The target is an XRE family transcriptional regulator.

Target sequence: MIDKMAQFTVFGKDIKKRLIDLEHTQVWLIEQVRQTTGLYFDDSYLYKIQTGQLATPKIVSAIRDILELPGDERSG

Starting minibinder: MSELERLARELGGPFASMYEHILNTPGIDVSYVEEHYDDIMEDMGPDSEEAKLVARFFELLIEEVRRRKQ

In silico complex, binder last:
């Protein structure tokens, strides 16, 4: 599969779109997640989140909060 | 090379960089590593081959952090 869009989930694409809209970089998001969670986070981890390979609850919740992305009804 | 280092290299990505960060940062506590382990394993569950390797990786990493703190 050579199509990068097939690798990104809806959430992964929403992260990219939201960063563009906010005029913030991936580096900025990584630092925000580190600061709000106290957990290790980096660009390789973010890539796994965006492709759905990881969906670690604390990290995903922080990303949704920082970017003001909607969660599902049960995670709310 | 150690089994821990071999697993870090095989898993790659965030696990390899997490391995380097944790072992090269003075003052990291076992509980810090355990928090990552819990969050990641809640996501992955116990059933996949990758989840088993990740679990083994974290068990060894926790042991190594504990050893270095003594």
């Amino acid at each position: 599969m050579i199509d990068k869009m097939a690798q990104f989930t809806v959430f992964g694409k929403d992260i990219k779109k939201r960063l563009i809209d906010l005029e913030h970089t991936q580096v900025w998001l990584i630092e925000q997640v580190r600061q709000t969670t106290g957990l290790y986070f980096d660009d390789s981890y973010l890539y796994k989140i965006q492709t759905g390979q990881l969906a670690t609850p604390k990290i995903v919740s922080a990303i949704r909060d920082i970017l003001e992305l909607p969660g599902d009804e049960r995670s709310g | 090379m150690s089994e821990l280092e071999r697993l870090a290299r095989e898993l790659g990505g965030p696990f390899a960089s997490m391995y380097e960060h944790i072992l090269n940062t003075p003052g990291i506590d076992v509980s810090y590593v355990e928090e990552h382990y819990d969050d990641i394993m809640e996501d992955m569950g116990p059933d996949s081959e990758e989840a088993k390797l990740v679990a083994r990786f974290f068990e060894l990493l926790i042991e190594e952090v504990r050893r270095r703190k003594q």

All structures here were modeled rather than measured, so every effect on binding is a prediction.

## Trial 1: D43N and G45D

With D43N and G45D in the loop after helix 3, the binder was predicted to bind more tightly and became the current lead. The neutral N43 kept aspartate's hydrogen bond to the target's A55 backbone but let go of L54 and T56. Position 45 made no lasting contact either way. Elsewhere, binder M18 and I40 gained contact with target Y45, and binder D39 bonded to the I59 backbone, suggesting a better overall seating.

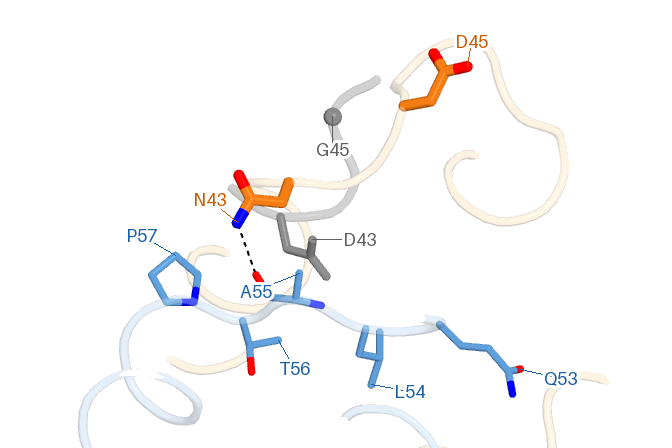
D43N and G45D near target L54, A55 and T56, with old side chains gray, new ones orange and target residues blue. These views use one predicted model apiece and draw its polar contacts as dashes; some don't hold up in repeat predictions, and the text doesn't count them.

## Trial 2: F15Y and D39L

The variant carrying F15Y and D39L underperformed the current lead badly in silico. In helix 2, tyrosine only grazed target L54, as phenylalanine had. In helix 3, the new leucine touched the target's L39 and T56 but could not replace aspartate's hydrogen bonds to the K58 and I59 backbone, a plausible source of the loss.

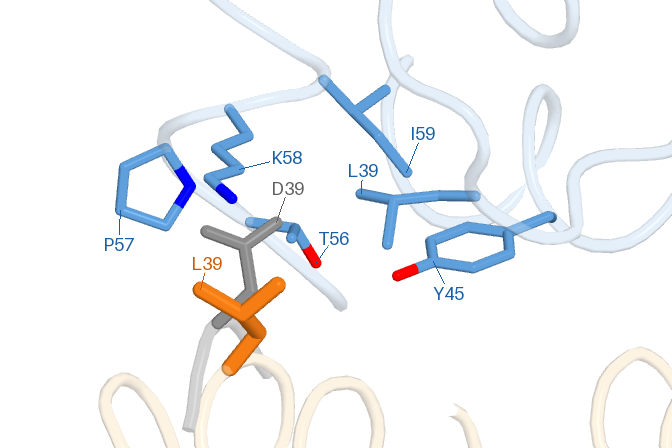
D39L beside target L39, T56, K58 and I59.

## Trial 3: S17E and D39Y

Pairing S17E with D39Y led to much weaker predicted binding. The complex could not be modeled reliably, leaving only the old contacts as clues. Binder S17, in helix 2, had hydrogen-bonded to target Y40 and D42, so glutamate may have been repelled by that aspartate. Tyrosine may also have been too bulky for D39's place against the target backbone.

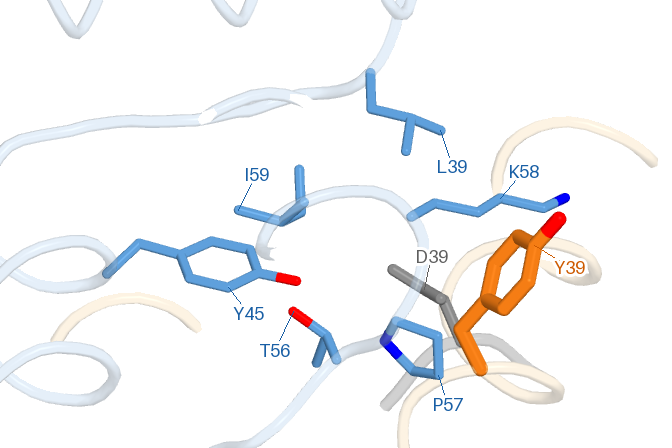
D39Y, overlaid on the earlier pose, near target T56, P57, K58 and I59.

## Trial 4: G13D and D39Q

G13D and D39Q together outperformed the current lead in silico, and both were carried forward. Binder D13, in the loop before helix 2, only brushed target S44 and K48, like the glycine before it. Q39 stayed against T56 and K58, its amide keeping the hydrogen bond to the K58 backbone but not to I59. Binder F15 settled against target L54, while S17 lost its hydrogen bonds. These trades do not clearly explain the gain.

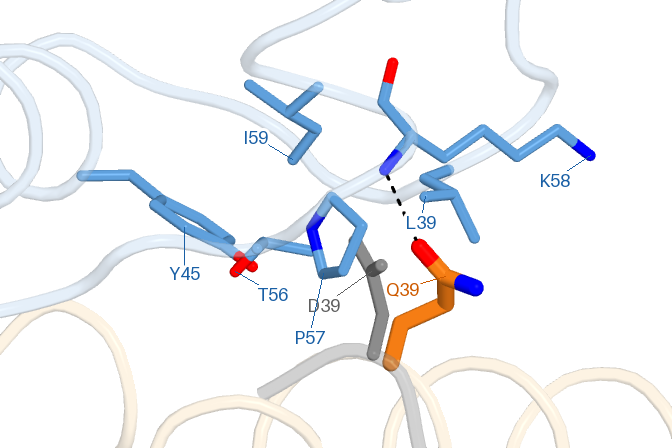
D39Q next to target T56, P57, K58 and I59.

## Trial 5: S17E and I40M

A design with S17E and I40M was predicted to bind far more weakly. No dependable model of the complex emerged. Glutamate again put a negative charge near target D42, while in helix 3 a flexible methionine replaced the branched isoleucine resting on target Y45. Either could have been responsible.

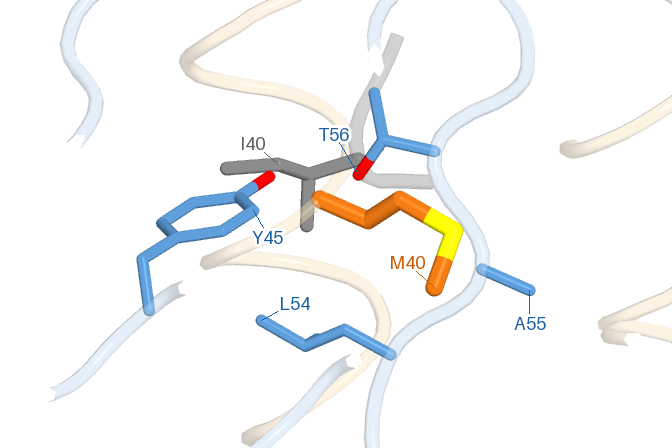
I40M near target Y45, L54 and T56.

## Trial 6: Y32F and E42A

Two helix 3 substitutions, Y32F and E42A, left the binder well behind the current lead in silico. Phenylalanine lay against target L39 but, lacking tyrosine's hydroxyl, lost the hydrogen bond to the Y40 backbone. Alanine gave up glutamate's contact with target P57. The missing hydrogen bond was a reasonable suspect, though this pair could not separate the effects.

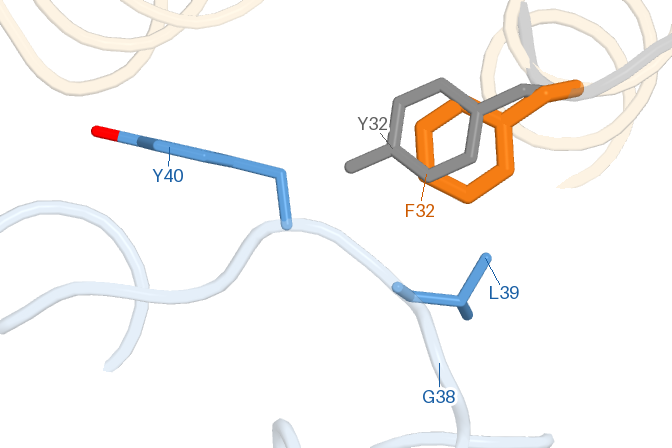
Y32F beside target G38, L39 and Y40.

## Trial 7: S17Y and E42N

Predicted binding weakened sharply with S17Y and E42N. For all its size, binder Y17 merely skimmed target Y40, D42 and S44, adding little over serine. N42 still touched target P57, and binder F15 slipped off L54. Such modest changes do not account for so large a drop.

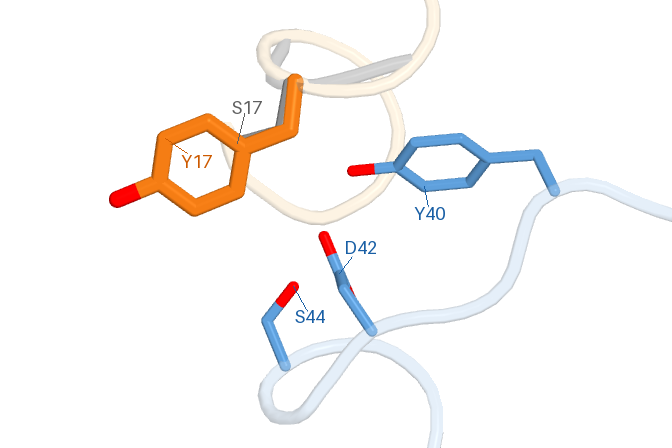
S17Y near target Y40, D42 and S44.

## Trial 8: M18F and Y32K

Combining M18F with Y32K produced a design that greatly underperformed in silico. Its placement on the target was uncertain. Both original residues had engaged target Y40: M18 leaned on it from helix 2, and Y32 bonded to its backbone. A rigid ring and a flexible, charged lysine may have disturbed that grip from both sides.

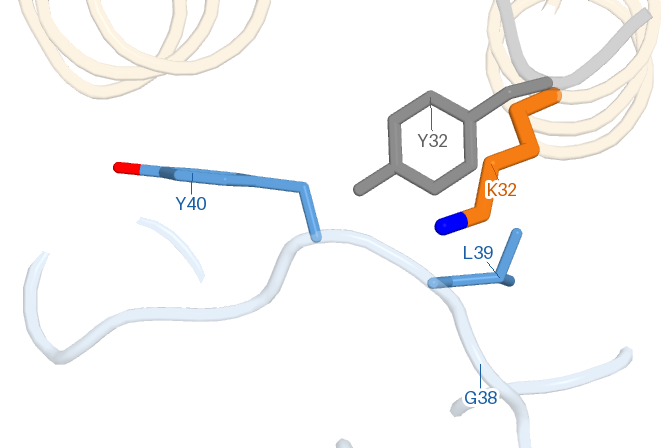
Y32K, superimposed on the earlier pose, near target G38, L39 and Y40.

## Trial 9: Y32K and N43M

Y32K with N43M was also predicted to bind much more weakly, and gave no trustworthy structure. Besides removing the tyrosine, this pair replaced the loop amide that had bonded to the target's A55 backbone. Methionine is a poor hydrogen-bonding partner, so polar anchors at separate parts of the interface were probably lost together.

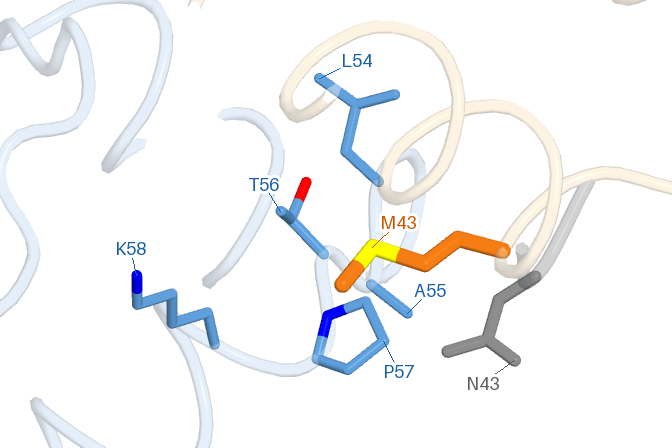
N43M, placed on the earlier pose, near target L54, A55 and T56.

## Trial 10: D13I and F15T

The D13I and F15T variant fell far short of the current lead in silico. Its binding position was unresolved. Isoleucine put a hydrophobic group near the target's polar S44 and K48. Threonine removed the ring that had rested on target L54 and, being a weaker helix former, may have unsettled the start of helix 2.

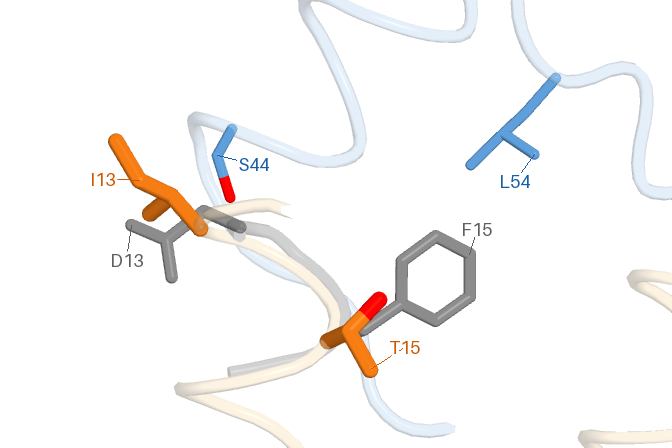
D13I and F15T, overlaid on the earlier pose, with target S44 and L54.

## Trial 11: Y32K and Q39A

Introducing Y32K and Q39A weakened predicted binding considerably. Binder K32 bonded to the backbone of target T37 instead of Y40, and binder H36 lost its own bond to Y40. The short A39 hardly reached target T56 and P57 and made no bond to K58. New contacts, from binder H36 to target Y45 and N43 to P57, apparently could not compensate.

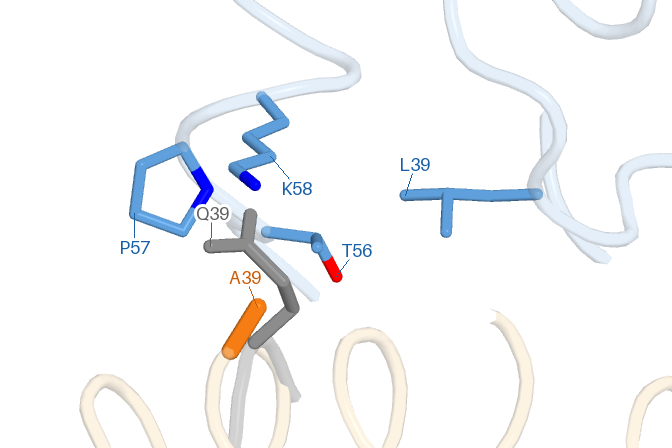
Q39A near target L39, T56, P57 and K58.

## Trial 12: Y32A and E42D

With Y32A and E42D, the design underperformed by a wide margin in silico. The modeled complex was too uncertain to read. Alanine offered neither the reach nor the hydroxyl that had tied Y32 to the target's Y40 backbone. At binder position 42, aspartate kept the charge but shortened the side chain that had met target P57.

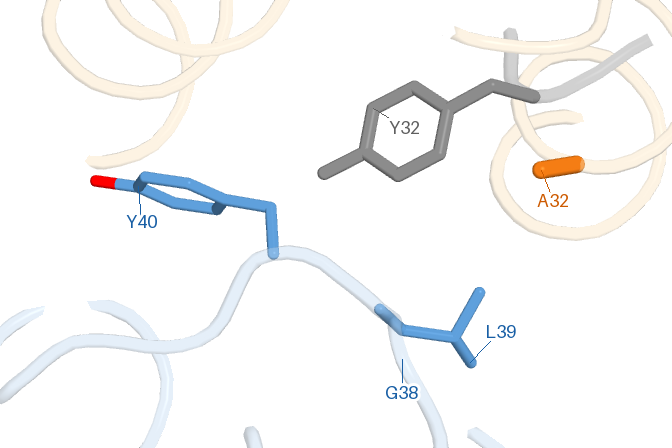
Y32A near target G38, L39 and Y40.

## Trial 13: E35G and I40V

Far weaker binding was predicted for E35G plus I40V. No reliable arrangement was found. Binder E35 had touched target L39 and formed a salt bridge with K58; glycine could do neither and tends to loosen a helix. Valine, a carbon smaller than isoleucine, may also have fallen short of target Y45.

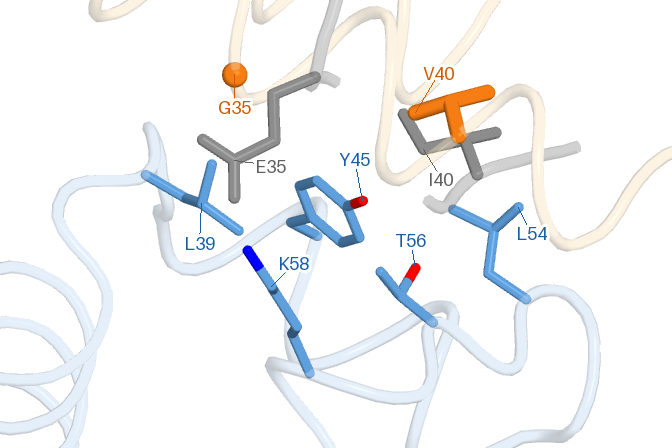
I40V and E35G with target L39, Y45 and K58.

## Trial 14: Q39R and I40V

The neighboring substitutions Q39R and I40V performed much worse than the current lead in silico. The binder again had no well-defined position. Arginine brought a long, positive side chain to where glutamine had met target K58, inviting repulsion, and valine trimmed the group facing target Y45. Neither was tested alone.

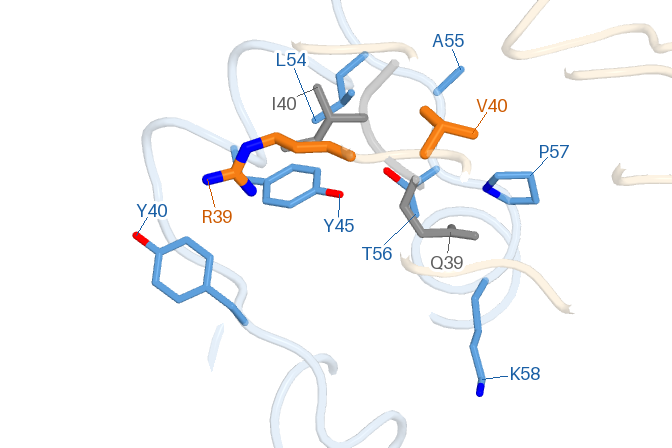
Q39R and I40V near target Y45, T56 and K58.

## Trial 15: H36N and E42A

The design bearing H36N and E42A was predicted to bind more tightly and took over as the current lead. In helix 3, N36 kept histidine's contact with target L39 and its bond to the Y40 backbone, but no longer pressed against Y40. Binder Y32 now nestled against both residues, perhaps using the freed space, and the M18 backbone gained a hydrogen bond to Y40. Binder F15 left target L54.

A42 touched target P57 here. Its presence in an improved design pointed to Y32F as the likelier problem in trial 6.

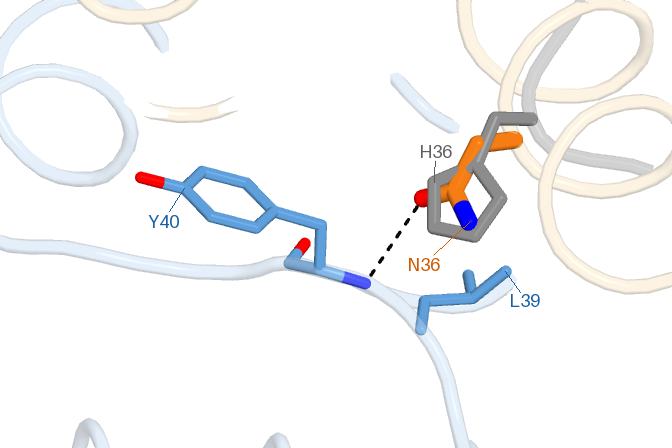
H36N beside target L39 and Y40.

## Trial 16: Y32S and E35Q

Y32S and E35Q made for a steep drop in predicted binding strength. Serine has a hydroxyl but lacks tyrosine's reach: it only brushed target G38 and L39 and lost hold of Y40. The uncharged Q35 remained against target L39 without the salt bridge to K58. Both losses may have contributed.

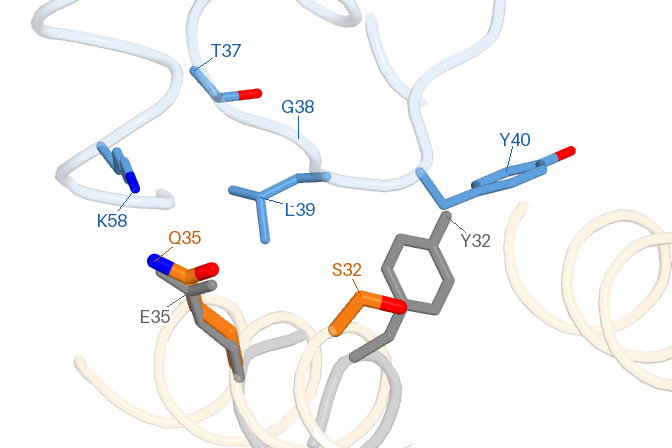
E35Q and Y32S near target G38, L39, Y40 and K58.

## Trial 17: Y32K and Q39H

Against the current lead, Y32K with Q39H underperformed heavily in silico. Binder K32 lay along target G38 and L39 and again bonded to the T37 backbone rather than Y40, bringing its positive charge close to K58. H39 touched target T56, P57 and K58 but lacked glutamine's backbone hydrogen bond. Simply touching the target did not seem to replace those bonds.

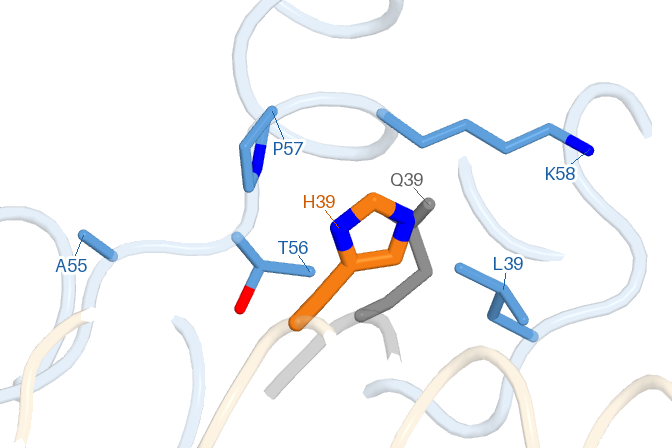
Q39H against target T56, P57 and K58.

## Trial 18: S17T and M18K

The helix 2 pair S17T and M18K was predicted to bind much more weakly. Modeling did not settle on a credible complex. Lysine put a charge where methionine's nonpolar side chain had lain against target Y40, which may have been costly. Threonine added branching at a position only loosely touching target Y40 and D42.

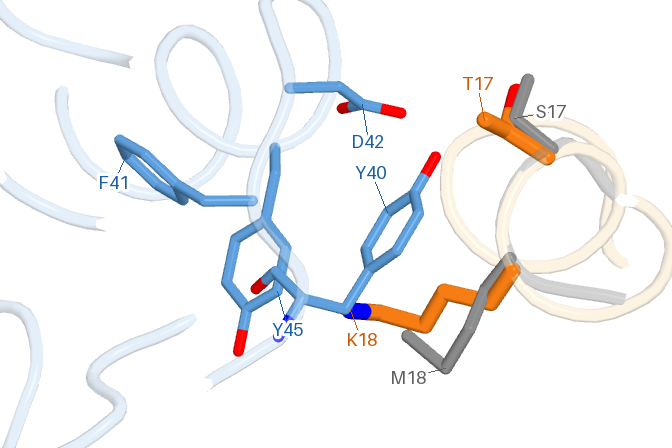
M18K and S17T, superimposed on the earlier pose, near target Y40, D42 and Y45.

## Trial 19: H21D and N36E

H21D together with N36E substantially underperformed in silico. The resulting model was unreliable. Aspartate removed the helix 2 ring that had rested on target Y40, while glutamate, unlike asparagine, normally cannot donate a hydrogen bond to a backbone carbonyl. Negative charges may have been a poor match for this largely nonpolar patch.

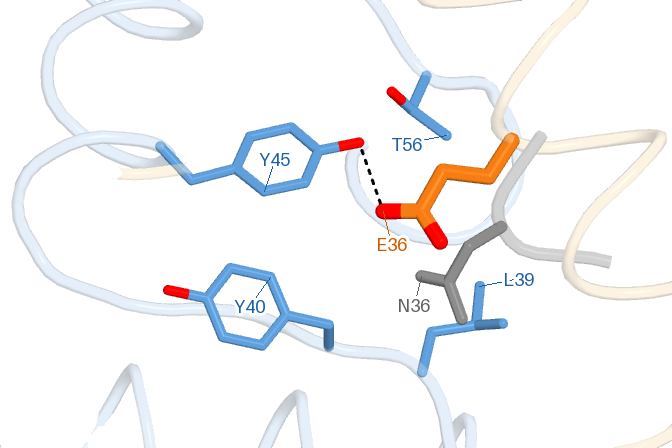
N36E near target L39, Y40 and Y45.

## What the target wants

The best design came from trial 15 and carried G13D, H36N, D39Q, E42A, D43N and G45D. It had a confidently modeled interface and was predicted to bind far more tightly than the starting minibinder.

Final sequence: MSELERLARELGDPFASMYEHILNTPGIDVSYVEENYDQIMANMDPDSEEAKLVARFFELLIEEVRRRKQ

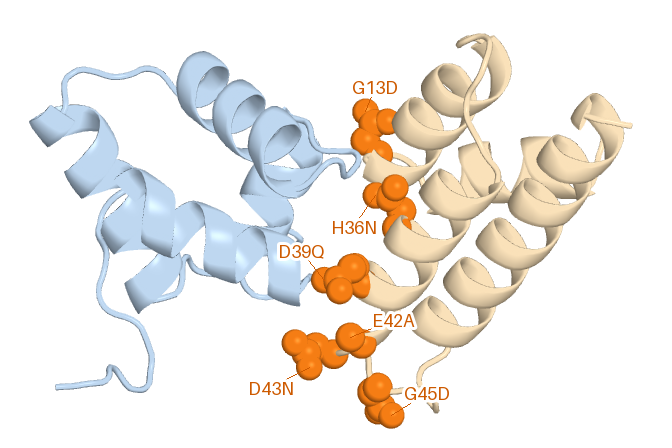
The final complex, with the target pale blue, the binder pale orange and side chains that differ from the start as orange spheres.

Substitutions always came in pairs, so individual preferences are inferences. The predictions favor a binder that surrounds the target's L39 and Y40, with nonpolar M18 and the H21 ring against Y40, and Y32 and a compact N36 bonding to its backbone. Every variant that replaced Y32 fared far worse, suggesting a need for both ring and hydroxyl.

Along the target's A55 to K58 stretch, the models favor amides at binder positions 39 and 43 for backbone hydrogen bonds, and an acidic E35 for the salt bridge to K58. Alanine sufficed at position 42, against P57. Binder P14 and I40 supply nonpolar contact with target Y45.

The predictions argue against positive charge near target K58, glutamate near target D42, charged replacements around target Y40, and side chains that give up the remaining hydrogen bonds to the target's backbone.